A phenylalanine set in a loop, close to a helical patch of leucines and prolines, marks this site on the DUF7700 domain-containing protein of an Actinomycetes bacterium. Every structure and outcome here is computed, and none has been checked by experiment.

Target: MHEARIGVIYNMAPQPPSDKDTTWFSAGALSIGVEFRDVNPDDLLALYKDDPAQLKELLEKSPDGGFADNGVSLHVRDAADEHEYLRFDCFDNEPHYHYIHNSTEPYINNVVTYDPYALGDMLPFAIGCLRSRLPEMLPRAGAADLAAKVDVALVNQVVDEVEAVAAQAIENIRRLHAATAS

Starting two-helix minibinder: SEDEEDEAELQEILRQIREVFEAYKAAKAAGEADAEEIMFNLRLQIKYLLYELVEFLEERDARRARRQ

Predicted structure:
Amino acid sequence: MHEARIGVIYNMAPQPPSDKDTTWFSAGALSIGVEFRDVNPDDLLALYKDDPAQLKELLEKSPDGGFADNGVSLHVRDAADEHEYLRFDCFDNEPHYHYIHNSTEPYINNVVTYDPYALGDMLPFAIGCLRSRLPEMLPRAGAADLAAKVDVALVNQVVDEVEAVAAQAIENIRRLHAATAS
Amino acid sequence: SEDEEDEAELQEILRQIREVFEAYKAAKAAGEADAEEIMFNLRLQIKYLLYELVEFLEERDARRARRQ
């Protein structure tokens, strides 16, 4: 079966989630992460100080300023090896999501731009994908074996809490930025 | 020394990047009518400063490798 090509493929790993800003939830075979993202230059330097060529590639292939975009990221990992297969970057400026293959030669990071004008706010879209679309999305990231292990009822129970934490994280970002403006 | 000069230049590039990041966050929080245009220009400025950082790091690393 021929799969339709969507988005853009980058041959570089996406930025890893921030340990200090990510809350992880177990959902059987899956681990679901909620990351509060507020990118700063010191974090970028720490990630790329020993490989500036990778930062250069990020800058060349990113939408204008996308690496400085902020919001909430939702992460879907295989709980067994912690490889991230799906990421929903519910960002303010350039919302998008990833299909991330478990491959390093080459890395396959398939990025799909989200259109909020057509589809509305991205967070409800991403939550909906977690509730009902993982069996279809995970195989597209090369994770058909993981998709077969998805316990939809359990995932939905966990996603109720994921949704609450994500909404709080968005509000926290908004409050933080308002405080620095005053 | 050359290492002290490299560190000083690195810290100046980082200072400029932090300054623009702070301006970007402030423009977003203020929510003025022209916020989107201001934020766009600040994101471009951040991108150009990060290219400057990359170029600096690559030149510094190349110089240090030749010293080995």

Replacements are always in the binder, and each mutant is built on and compared with the best design so far.

## Mutant 1

Q: F21, in helix 1, rests against target V39, N40, P41 and A68. Is any binding penalty predicted from F21Y?

A: None; it is a predicted bonus, and is kept. Tyrosine loses V39 but holds the other three, while binder Y24 gains target A68. The ring probably preserves the fit, with a hydroxyl suited to these polar surroundings.

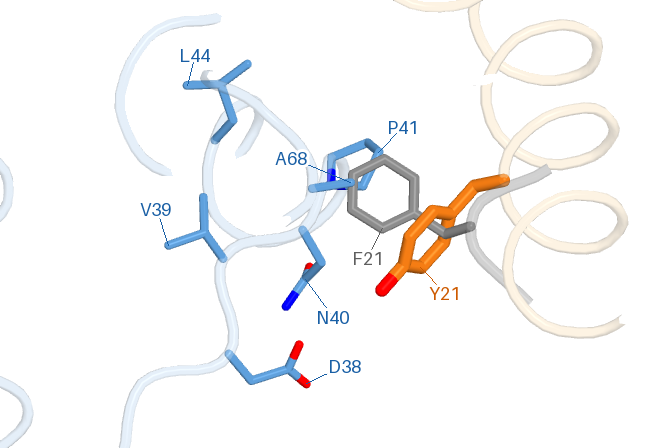
F21Y beside target N40, P41 and A68, with the old side chain gray, the new one orange and target residues blue. Only one of the repeated predictions is pictured each time, with dashes for its possible hydrogen bonds; a bond that most other predictions lack is treated as absent in the text.

## Mutant 2

Q: I17 touches target P41, and L50, in helix 2, touches target L44, L59 and F67. Say we engineer in I17R and L50M: gain, loss or no real change?

A: A large predicted loss, with no reliable placement on the target. Arginine may suit this nonpolar contact poorly, though methionine could share the blame.

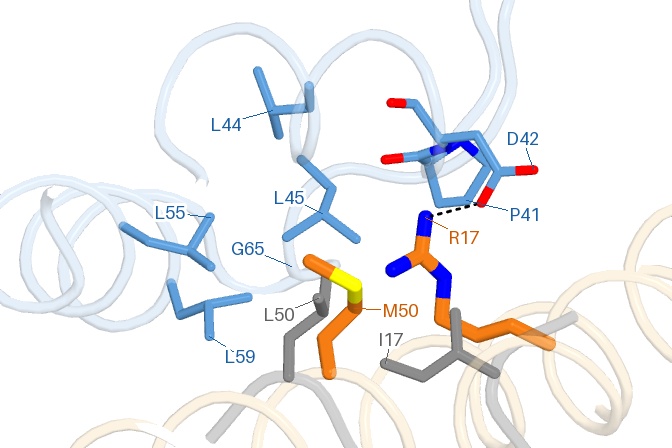
I17R and L50M with target P41, L44, L59 and F67.

## Mutant 3

Q: R18 pairs with target D42, while Y24 touches target A68 and hydrogen-bonds to N93. Does R18T with Y24Q lose or gain affinity?

A: It is predicted to lose heavily, and no convincing complex forms. Removing a salt bridge and an aromatic contact together may loosen helix 1.

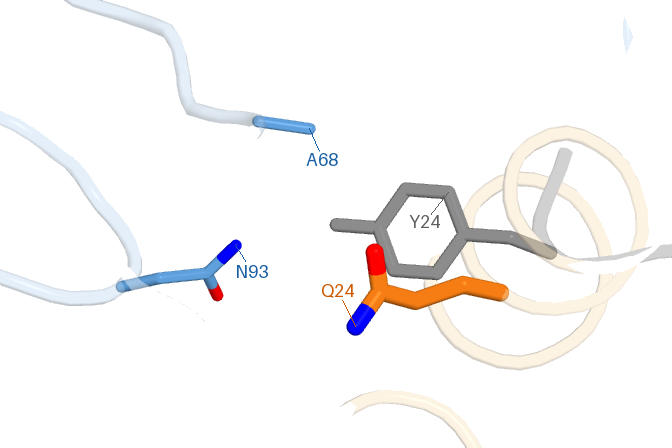
Y24Q with target A68 and N93.

## Mutant 4

Q: R43, in helix 2, lies against target G65, A68 and N93, hydrogen-bonding to the last. Does R43Y raise, lower or preserve binding?

A: It lowers predicted binding. Tyrosine hydrogen-bonds to target E94 and the G65 backbone, but the binder shifts and Y24 leaves target A68. A rigid, neutral ring seems a poor substitute for arginine beside acidic loops.

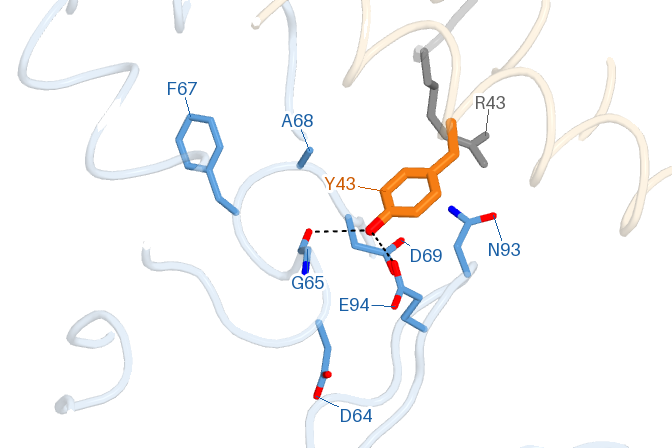
R43Y with target G65, A68, N93 and E94.

## Mutant 5

Q: Near R43 and its loop contacts, K47 touches target L59 and F67 and hydrogen-bonds to the L59 and S62 backbone. Any penalty from R43F with K47H?

A: Yes, a large predicted one, leaving the binding position uncertain. Neither ring is likely to reproduce the reach and charge of the original side chains.

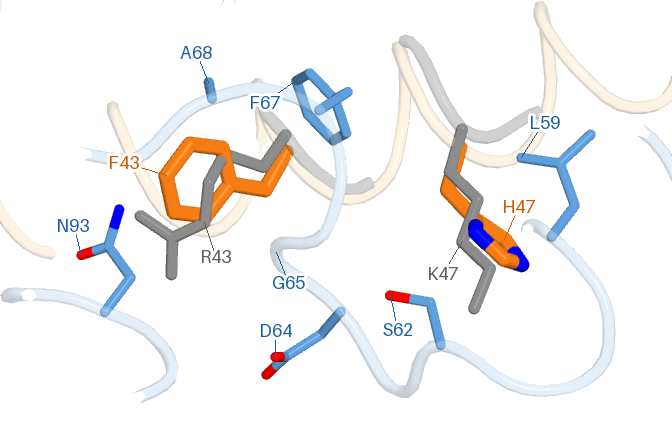
R43F and K47H, overlaid on the earlier pose, with target L59, S62, F67 and N93.

## Mutant 6

Q: A29 meets target A181, L50 sits on the patch around target F67, and L57 touches target P52. Do A29I, L50E and L57Y bring a gain, a loss or no change?

A: A predicted loss. I29 keeps its partner and Y57 adds target Y48, K49 and L55, but E50 loses target L44 and F67. Charge on that oily patch is a plausible cause, though it is not tested alone.

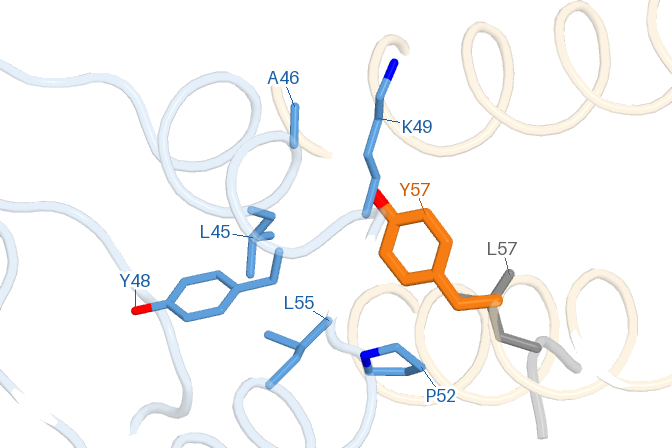
L57Y with target Y48, K49, P52 and L55.

## Mutant 7

Q: Y21 covers target N40, P41 and A68; in helix 2, I46 touches target P41, and V54 target L55 and K56. Does affinity rise or fall with Y21S, I46F and V54I?

A: Predicted affinity falls. F46 adds target G65 and F67, and I54 keeps the same partners, but S21 retains only P41. Losing the tyrosine ring may outweigh the added packing.

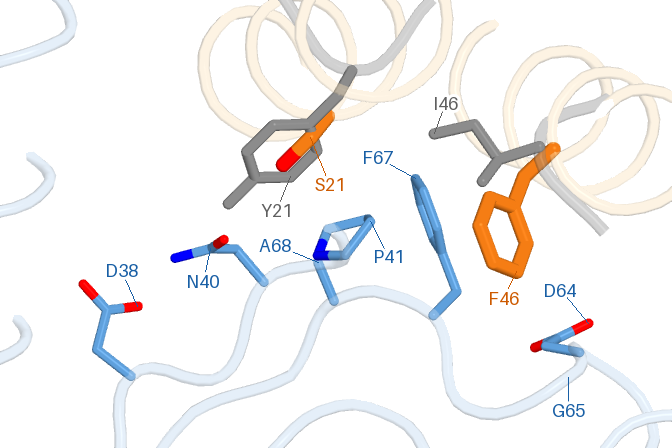
Y21S and I46F with target N40, P41, F67 and A68.

## Mutant 8

Q: Neither E2, in helix 1, nor Y48, in helix 2, has a lasting target contact. Do E2Q and Y48S raise, lower or preserve binding?

A: They raise predicted binding, and both are kept. Neither new residue engages the target; binder K47 gains target D64, while R43 loses its hydrogen bond to target N93. The contacts do not explain the improvement.

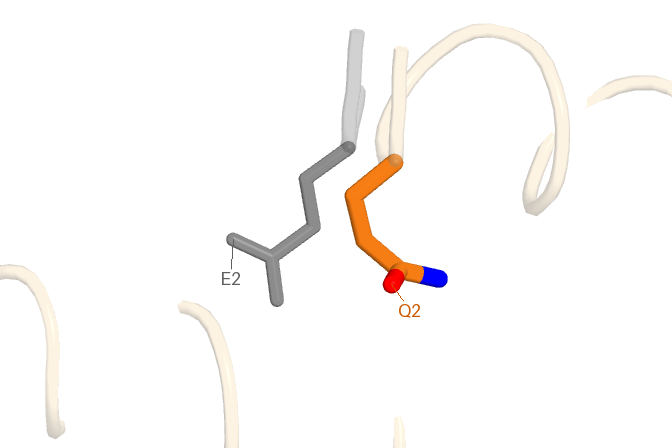
E2Q, with no target residue near enough to draw.

## Mutant 9

Q: I46 leans on target P41, V54 on target L55 and K56, and A62 has no steady partner. Any penalty from I46K, V54I and A62R?

A: Yes, a large predicted penalty. K46 trades P41 for target F67 and a hydrogen bond to the D64 backbone, I54 adds target L59, and R62 stays free. Placing charge in a nonpolar spot makes K46 a suspect, without proving it responsible.

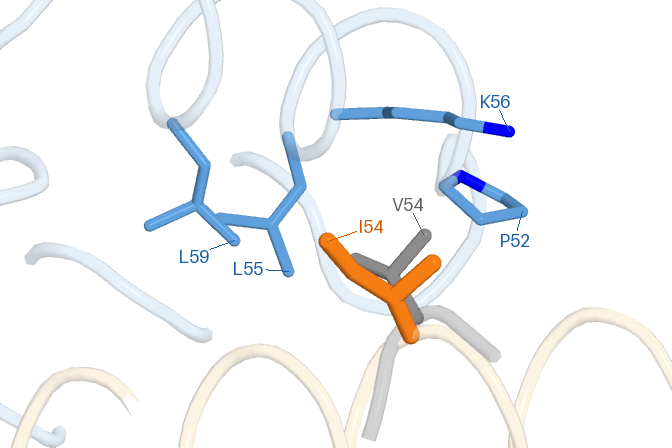
V54I with target P52, L55, K56 and L59.

## Mutant 10

Q: Binder L44, in helix 2, touches target D64. Say we introduce L44I: gain, loss or no real change?

A: No real change is predicted, so leucine stays. Isoleucine makes the same contact, suggesting that either shape fits.

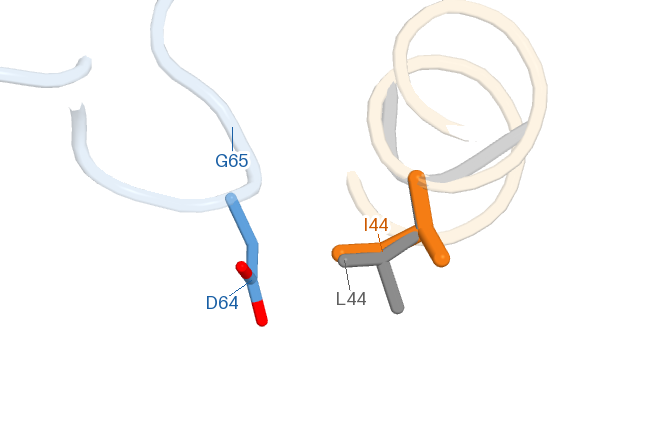
L44I with target D64 and G65.

## Mutant 11

Q: Q2 and E36 make no steady target contact, whereas Y21 spans target N40, P41 and A68. Does the Q2E, Y21N, E36G mutant lose or gain affinity?

A: It loses predicted affinity. E2 and G36 remain unengaged, and N21, like serine, holds only P41. Asparagine may be too small, although glycine could also weaken helix 2.

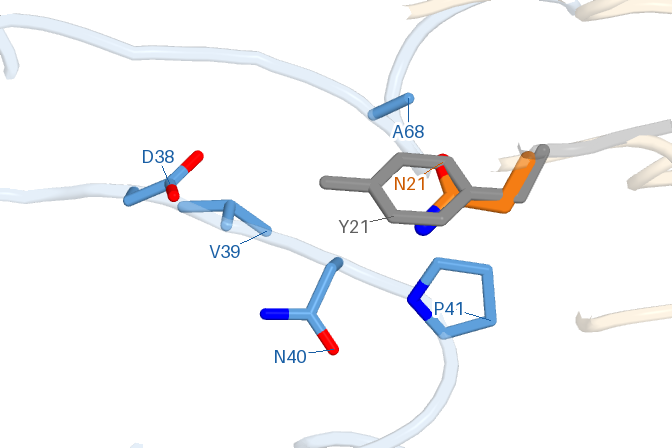
Y21N with target N40, P41 and A68.

## Mutant 12

Q: R43 now hydrogen-bonds to the target's G65 backbone, touches A68 and N93, and forms a salt bridge with E94. Does R43V raise, lower or preserve binding?

A: It sharply lowers predicted binding, and no dependable pose emerges. Short, nonpolar valine presumably cannot bridge the two target loops.

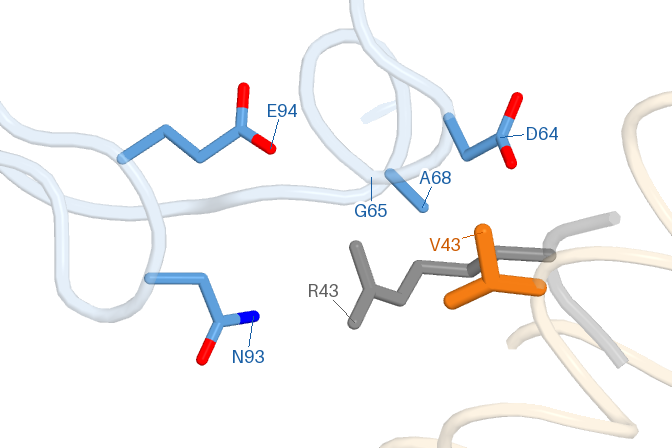
R43V with target G65, A68, N93 and E94.

## Mutant 13

Q: L14, in helix 1, grazes target L45, while L10 and the loop residue E32 have no steady partners. Any penalty from L10F, L14E and E32G?

A: None; a bonus is predicted, and all three are kept. F10 reaches target K49, binder L53 gains target L45, and G32 stays free. The extra packing may offset E14 lying near the like charge of target D42, but individual credit is unclear.

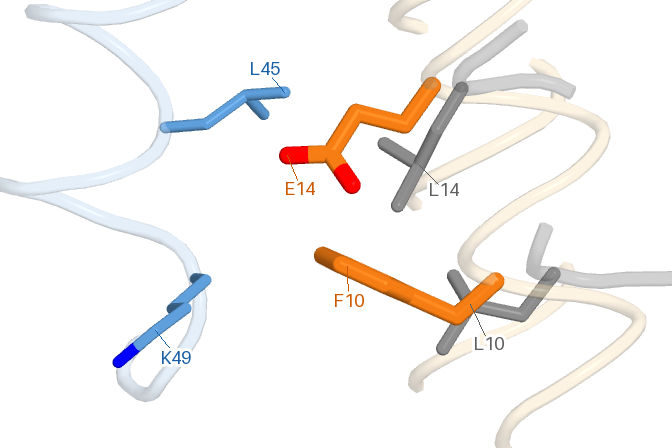
L10F and L14E with target L45 and K49.

## Mutant 14

Q: Y21 still lies over target N40, P41 and A68. Is Y21Q a gain, a loss or no real change?

A: A predicted loss. Glutamine keeps N40 and P41 but misses A68, and binder R43 loses its salt bridge to target E94. This lone replacement suggests that the ring's breadth matters.

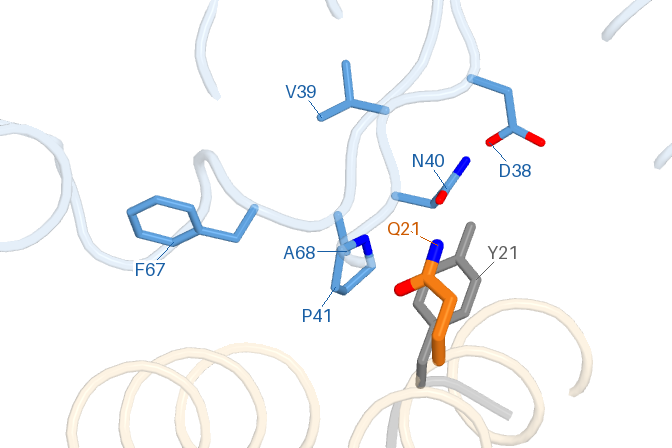
Y21Q with target N40, P41 and A68.

## Mutant 15

Q: Y21 has those same three partners, and A29 touches target A181. Does Y21L with A29E lose or gain affinity?

A: It loses greatly in the prediction, with no trustworthy docking. Leucine may be unable to mimic the flat ring, but glutamate facing target A181 could also contribute.

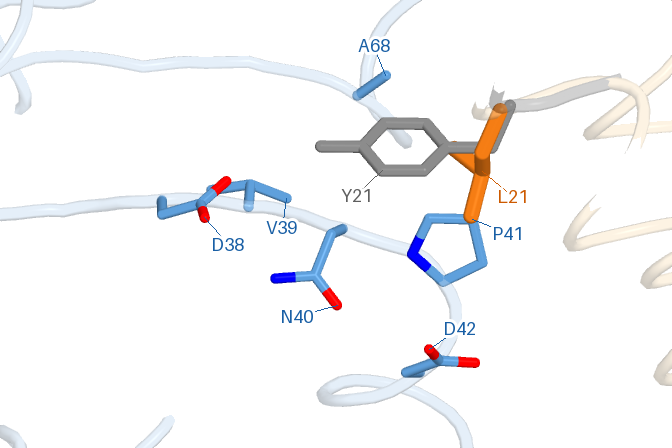
Y21L, overlaid on the earlier pose, with target N40, P41 and A68.

## What this target wants

The best design overall is mutant 13, carrying E2Q, L10F, L14E, F21Y, E32G and Y48S. Its interface is confidently modelled and predicted to be far better than the starting one.

Final binder: SQDEEDEAEFQEIERQIREVYEAYKAAKAAGGADAEEIMFNLRLQIKSLLYELVEFLEERDARRARRQ

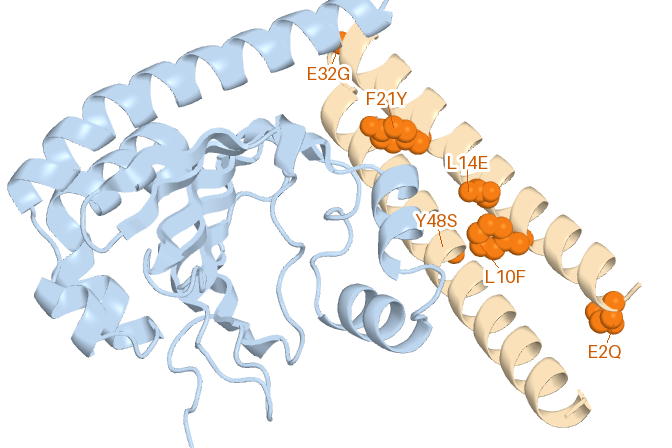
The final complex, with the target pale blue, the binder pale orange and the changed side chains as orange spheres.

The predictions most clearly favor two binder residues: an aromatic at 21, preferably tyrosine, over target N40, P41 and A68, and arginine at 43, reaching target G65 and E94.

Evidence from combined replacements is less direct. It favors nonpolar side chains at 17 and 46 against target P41, and at 50 against target L59 and F67. It also supports keeping Y24 by target A68 and N93, and positive R18 and K47 by target D42 and D64. Binder 44 accepts leucine or isoleucine.

The predictions argue against shrinking the ring at 21, replacing R43 with an uncharged residue, or adding charge at 17, 46 or 50.